Fitting a nanobody to the charged surface of an MmcQ-like protein

Charged side chains are comfortable in water, and a binder that covers them has to offer something in return. That was the problem at this site on an MmcQ-like protein from Micrococcales, where helices rich in aspartate and glutamate lie beside a small nonpolar patch and an arginine-bearing tail.

The target sequence: MFTIEDAMTACAAFPATELSYPFGEDTPVFKVVGKVFAVLDAEQGPGRITLKADPEDAKALVSTFAEVIPGYHMNKKHWITVALPSATVPAEDLIRDSWELVVAGLPRHQRPQG

The starting nanobody: EVQLQASGGGLVQAGGSLRLSCAASGSNFIIRNLAWYRQSPGKERELVAKSKPSYSIYADSVKGRFTISNDAAKNTVDLQMNSLKPEDTAVYYCNAKFRSLDSPYYDVYDVWGQGTQVTVSS

Computed backbone of the complex, before any changes:
Amino acid sequence: MFTIEDAMTACAAFPATELSYPFGEDTPVFKVVGKVFAVLDAEQGPGRITLKADPEDAKALVSTFAEVIPGYHMNKKHWITVALPSATVPAEDLIRDSWELVVAGLPRHQRPQG
Amino acid sequence: EVQLQASGGGLVQAGGSLRLSCAASGSNFIIRNLAWYRQSPGKERELVAKSKPSYSIYADSVKGRFTISNDAAKNTVDLQMNSLKPEDTAVYYCNAKFRSLDSPYYDVYDVWGQGTQVTVSS
Repeated sequence: MFTIEDAMTACAAFPATELSYPFGEDTPVFKVVGKVFAVLDAEQGPGRITLKADPEDAKALVSTFAEVIPGYHMNKKHWITVALPSATVPAEDLIRDSWELVVAGLPRHQRPQG
Repeated sequence: EVQLQASGGGLVQAGGSLRLSCAASGSNFIIRNLAWYRQSPGKERELVAKSKPSYSIYADSVKGRFTISNDAAKNTVDLQMNSLKPEDTAVYYCNAKFRSLDSPYYDVYDVWGQGTQVTVSS
């Protein structure tokens, strides 16, 4: 079972990650170099995490996993929302993908060192 | 640097099968994912299947008919294509996303293999 607590830990582990609560303490937002890569929400019902994805991956993920829907409050072509906890969705890999995708959009000299 | 070599295309009758193979070679890299894309004349290149460390994803048009698999020991990714239809006719490209260990920055690069033609006759 991958929980919202596991998602918090995974998001926090990436280089240059910043945590803030712009929408209140139940809605953590993780950024890398000022850009959002994860939004968590536990305020209403089961937890969820919203992550960036390539449009073709997002489409395939939504059709493959019942727990995945187009991004809540985000551009639905580029974001997905994953219901948590989950035993089937590879949420840790999806979090890594989101972080990497956001980093790829940065000018090279601003990208985290690894 | 990473190089990809694709093979296995050809002409096949509708209902038939083909297996495409793609081999990755090079040094000082970590493969993040391996994928197959295809492009028909007059259309944009589209994702067919993508292999990631813990799961695979498929375009809706190929689910149940195509299977992507990878062999880490051989650095290969294969696409088994069953129940082929004329609309599967396209040039198929393998793609890798990789991170170079020679860069001090967290950079992820794409590399593309040469296309291999798949033609499905009715």

Residues are numbered sequentially along each chain, without an antibody numbering scheme. All structures were computer models, and every effect on binding was predicted from them rather than measured. Each trial was compared with the best design so far, the incumbent.

The first trial put leucine in place of the binder's Ser100, a CDR3 residue with no steady hold on the target. The variant ranked worse and was dropped. It could not be placed on the target with confidence, and no lost serine contact accounted for that.

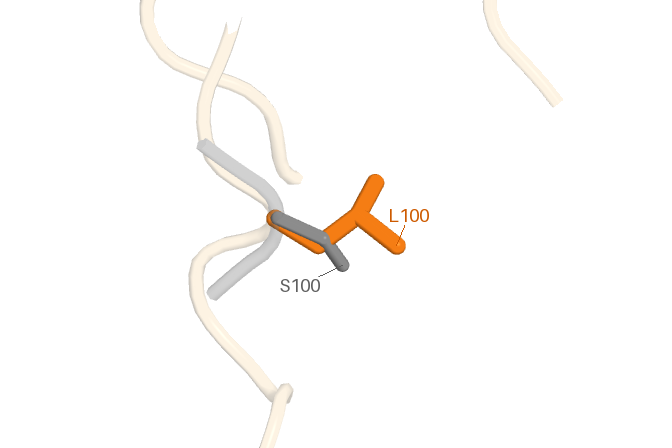
Leucine in place of Ser100, with no target residue near enough to draw; close-ups show the old side chain in gray, the new in orange and target residues in blue. Throughout, dashed lines are the polar contacts of just the one model drawn; the description keeps to bonds found in a majority of the models.

Next came tyrosine in place of Arg99, a CDR3 residue that hydrogen-bonded to the backbone of the target's last residue, Gly114. This was predicted to bind far more weakly. The model offered no reliable pose, though losing a flexible, positive side chain near an acidic surface may have mattered.

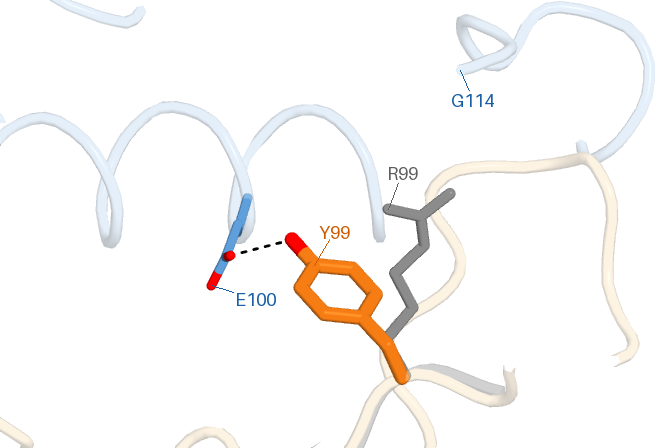
Tyrosine in place of Arg99, with the target's Glu100 and Gly114.

Trial 3 tried arginine in place of Lys97, which only grazed the target's Asp54 from CDR3. The modelled interface improved, and this design became the incumbent. Arg97 formed a salt bridge with Asp54, probably because its longer reach and broad guanidinium group suited the carboxylate. The binder's Arg32 also settled against target Glu100, and its Leu47 gained a backbone hydrogen bond to Glu56.

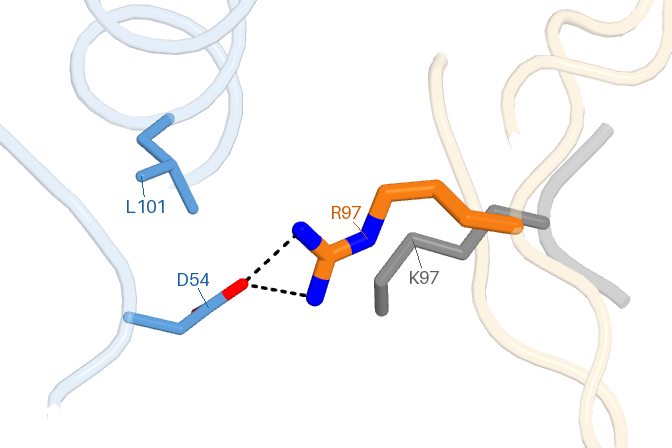
Arginine in place of Lys97, with the target's Asp54 and Leu101.

Phenylalanine then went in place of Tyr106. This CDR3 tyrosine lay against the target's Trp99 and Glu100, hydrogen-bonded to Glu100 and paired backbones with Pro112. The swap was expected to hurt and was not kept. Phenylalanine held the backbone bond and packed against Pro15, Trp99 and the tail, but both it and the binder's Val108 lost contact with Glu100. The missing hydroxyl had probably tethered the loop to that acid.

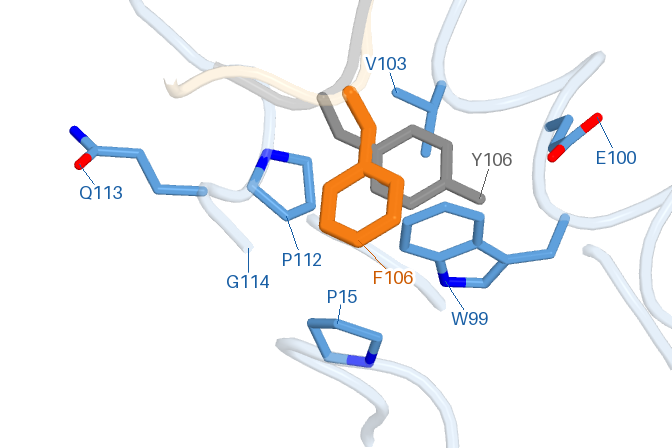
Phenylalanine in place of Tyr106, with target residues including Trp99, Glu100 and Pro112.

In CDR2, trial 5 placed glutamine in place of Tyr55, whose ring rested on the target's Leu61, Phe65 and Pro90. The result ranked far worse, with no dependable binding arrangement. A slim polar amide was presumably a poor cover for that nonpolar patch.

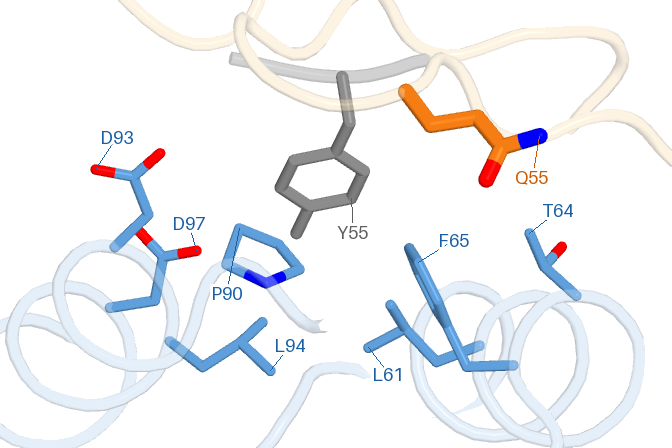
Glutamine in place of Tyr55, laid onto the earlier pose, with target residues including Leu61, Phe65 and Pro90.

Trial 6 used leucine in place of Tyr105, which lay along the target's His109, Arg111 and Gln113. The ranking hardly moved, so the incumbent stayed. Leucine leaned on target Arg108 instead, while the binder's Arg99 lost its bond to Gly114. The tail seemed able to accommodate either bulky side chain.

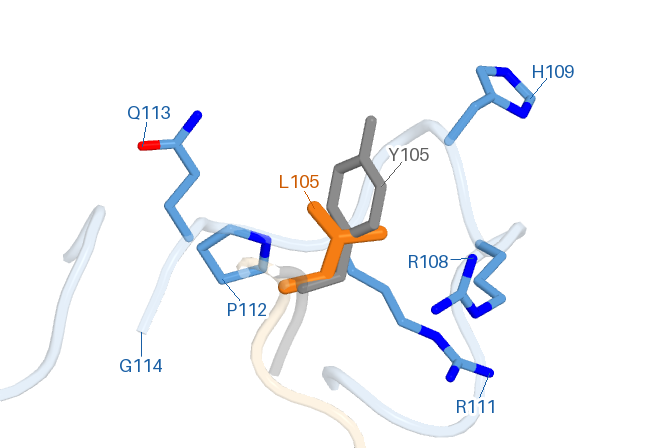
Leucine in place of Tyr105, with the target's tail from Arg108 to Gly114.

Trial 7 combined lysine in place of Arg32 with phenylalanine in place of Ile57. In CDR1, Arg32 packed against and salt-bridged the target's Glu100, close to the like charge of Arg96. In CDR2, Ile57 touched the target's Asp57, Ala60 and Leu61. Together the swaps were expected to give a much weaker binder. No trustworthy pose emerged, and the blame could not be divided between them.

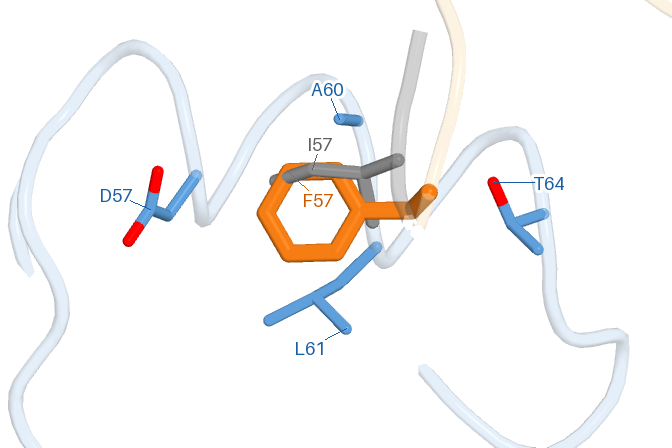
Phenylalanine in place of Ile57, with the target's Asp57, Ala60, Leu61 and Thr64.

Leucine in place of Arg99 followed, at the residue that bonded to the target's Gly114 backbone. The modelled interface deteriorated sharply. Leucine found no lasting partner, and the contacts of binder Leu47 with the Glu56 backbone and binder Tyr105 with Arg111 disappeared. Since trial 6 had shed the Gly114 bond without penalty, arginine's charge or its influence on loop shape may have mattered more than that bond.

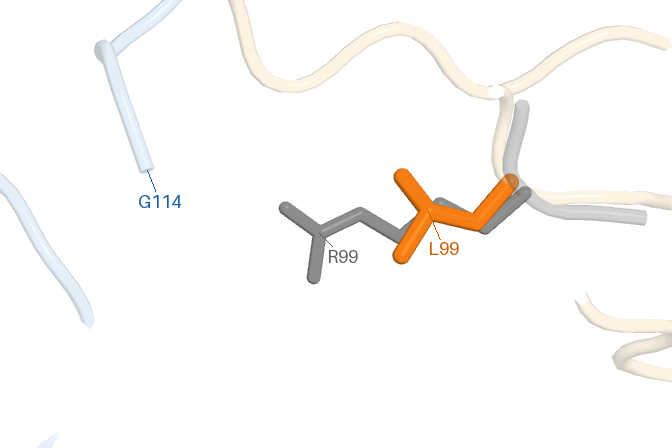
Leucine in place of Arg99, with the target's Gly114.

Trial 9 put tyrosine in place of Ile57, over the target's Asp57, Ala60 and Leu61. It ranked about level, and isoleucine remained. Tyrosine kept those contacts, reached Thr64 and hydrogen-bonded to Asp57. However, the binder's Lys52 lost its salt bridge to Asp57 and its Tyr55 came off Leu61, so gains and losses may have cancelled.

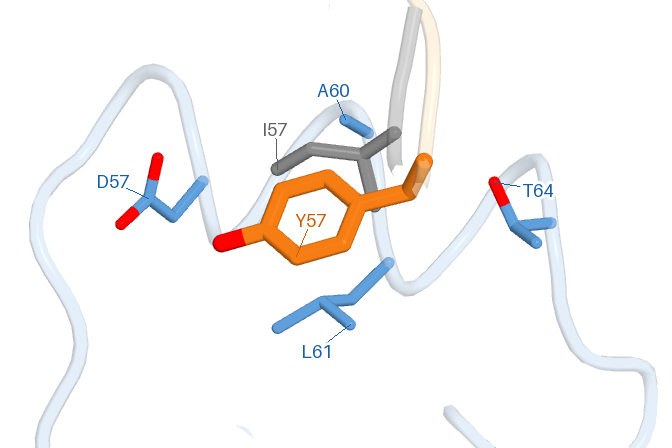
Tyrosine in place of Ile57, with the target's Asp57, Ala60, Leu61 and Thr64.

Back in CDR3, threonine went in place of Ser103, a hydrogen-bond partner of the target's Arg108. Predicted binding was essentially unchanged, and the swap was set aside. Threonine only brushed Arg108, suggesting that the serine's bond contributed little.

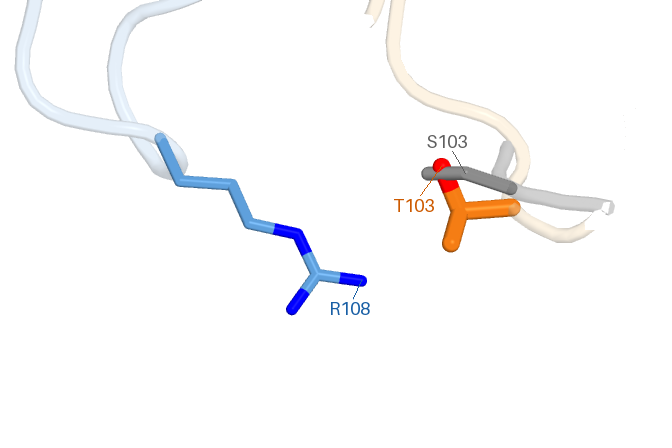
Threonine in place of Ser103, with the target's Arg108.

Trial 11 repeated leucine in place of Ser100, still without a steady target partner, but now in the design carrying Arg97. This time it ranked better and took over as incumbent. Leucine made no lasting contact itself, but its neighbours shifted. Binder Tyr105 traded the target's Gln113 for Arg108, Tyr106 reached Gly114, and Arg99 released Gly114. The effect was probably indirect, and the contrast with the first trial suggested that it depended on Arg97, though prediction noise could also have contributed.

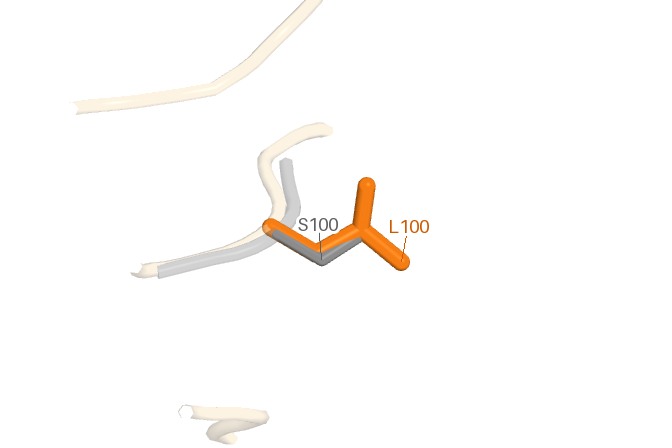
Leucine in place of Ser100, with no target residue near enough to draw.

Arginine in place of Tyr55 came next, at the ring then resting on the target's Leu61 and Pro90. The variant was predicted to bind much more weakly. The nanobody adopted a different pose, in which Arg55 had no stable partner. Like glutamine, arginine apparently could not replace a ring on this patch, even with acids nearby.

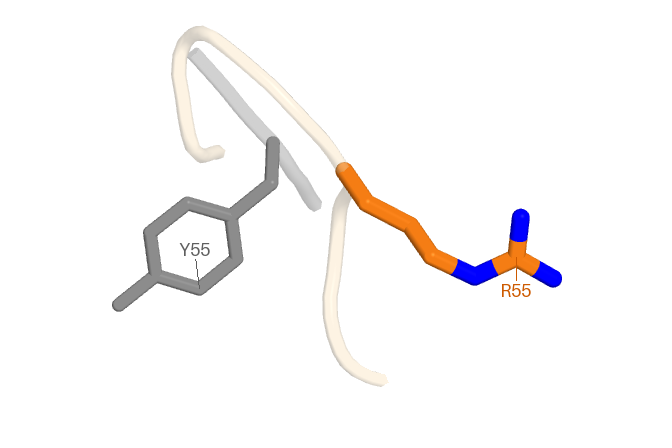
Arginine in place of Tyr55, with the old binder laid onto the new pose and no target residue near enough to draw.

Trial 13 introduced glycine in place of Asp102, a CDR3 residue with no persistent target contact. The swap was expected to help and was carried forward. Glycine made no steady contact either, so the contacts did not explain the gain. Removing a negative charge near an acidic target, or letting the loop turn more easily, were both possibilities.

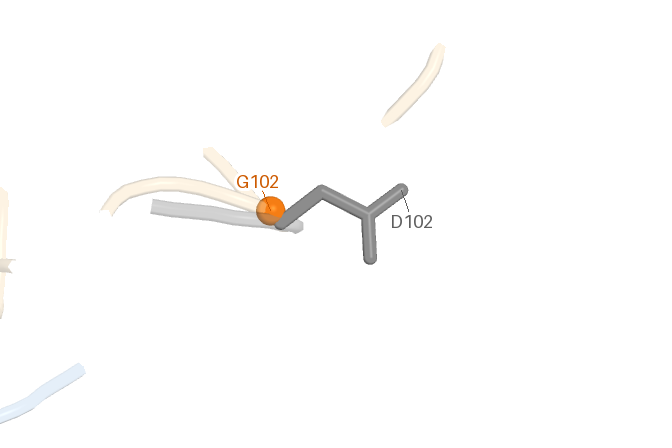
Glycine in place of Asp102, with no target residue near enough to draw.

Phenylalanine in place of Tyr106 was then revisited. The tyrosine now touched the target's Trp99, Glu100, Val103 and Gly114, and retained its hydrogen bonds to Glu100 and the Pro112 backbone. The variant ranked far worse. Phenylalanine kept the backbone bond and packed on Trp99 and Glu100, but could not hydrogen-bond to the acid. Binder Tyr105 regained Gln113, while Arg32, Tyr55 and Ser103 each lost a contact. Both attempts pointed to the hydroxyl as an anchor.

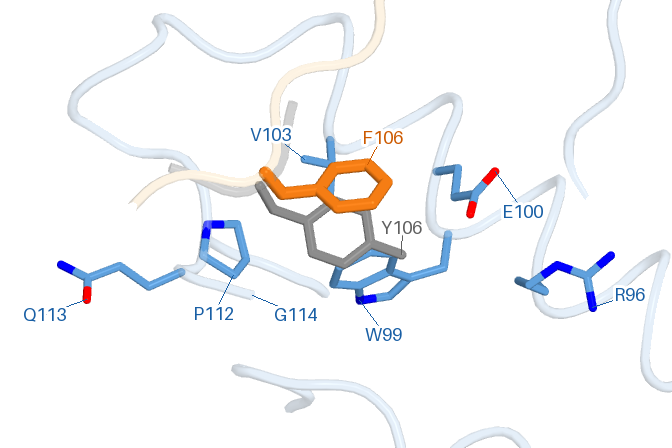
Phenylalanine in place of Tyr106, with target residues including Trp99, Glu100, Val103 and Pro112.

Trial 15 tested leucine in place of Arg32, the salt-bridge partner of the target's Glu100 and close neighbour of its Arg96. A far weaker binder was predicted. Leucine still lay against Glu100 but could not pair with its charge, and binder Val108 slipped off that residue. New contacts from binder Lys52 and Tyr55 around the target's Leu94 and Asp97 did not compensate. The salt bridge seemed to outweigh any repulsion from Arg96.

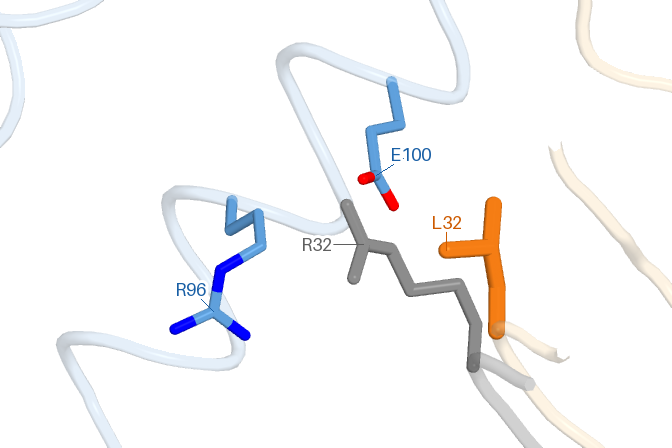
Leucine in place of Arg32, with the target's Arg96 and Glu100.

Trial 16 paired serine in place of Lys52 with valine in place of Phe98. From CDR2, Lys52 formed salt bridges with the target's Asp57 and Asp97, while Phe98 in CDR3 had no steady contact. The pair was predicted to bind more tightly and became the incumbent. Neither new residue held onto the target, but binder Arg32 now packed against Arg96, and Tyr55 against Leu94. Smaller side chains may have let the loops settle closer, though neither swap could be credited alone.

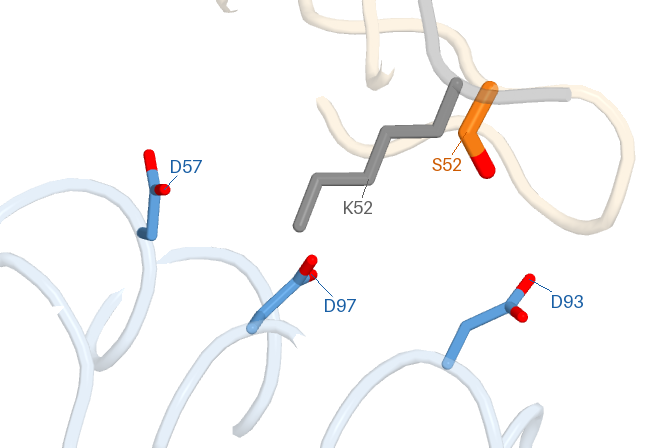
Serine in place of Lys52, with the target's Asp57, Asp93 and Asp97.

That design was the overall best. It carried Ser52, Arg97, Val98, Leu100 and Gly102, ranked far better than the start, and had a confidently modelled interface.

Its sequence: EVQLQASGGGLVQAGGSLRLSCAASGSNFIIRNLAWYRQSPGKERELVAKSSPSYSIYADSVKGRFTISNDAAKNTVDLQMNSLKPEDTAVYYCNARVRLLGSPYYDVYDVWGQGTQVTVSS

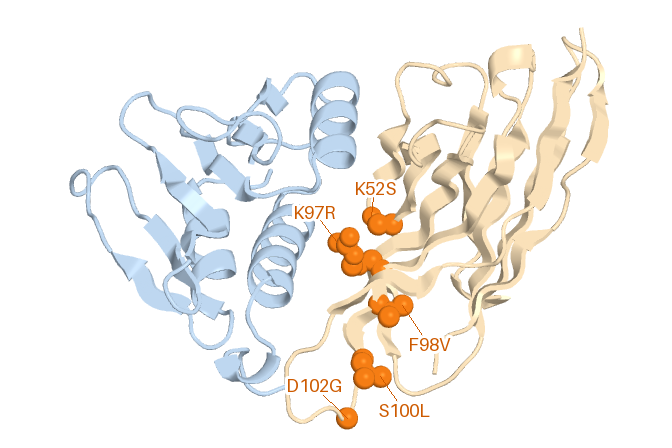
The final complex, with the target in pale blue, the binder in pale orange and side chains that differ from the start as orange spheres.

For this target, the predictions favored arginines at binder positions 32 and 97, paired with the target's Glu100 and Asp54, and a retained Arg99, whose role was less clear. They favored tyrosine at 55 to cover the patch around Leu61 and Pro90, and at 106 to lie on Trp99 while offering a hydroxyl to Glu100. The modelled salt bridges from binder Lys50 to Asp57 and binder Asp107 to Arg108 and Arg111 persisted but went untested. Positions 57, 103 and 105 each tolerated a substitute, while Leu100, Gly102 and the Ser52 and Val98 pair were favored without steady contacts of their own. The swaps to avoid were those that exchanged the ring at 55 for glutamine or arginine, stripped the hydroxyl from 106, or removed the positive charge at 32 or 99.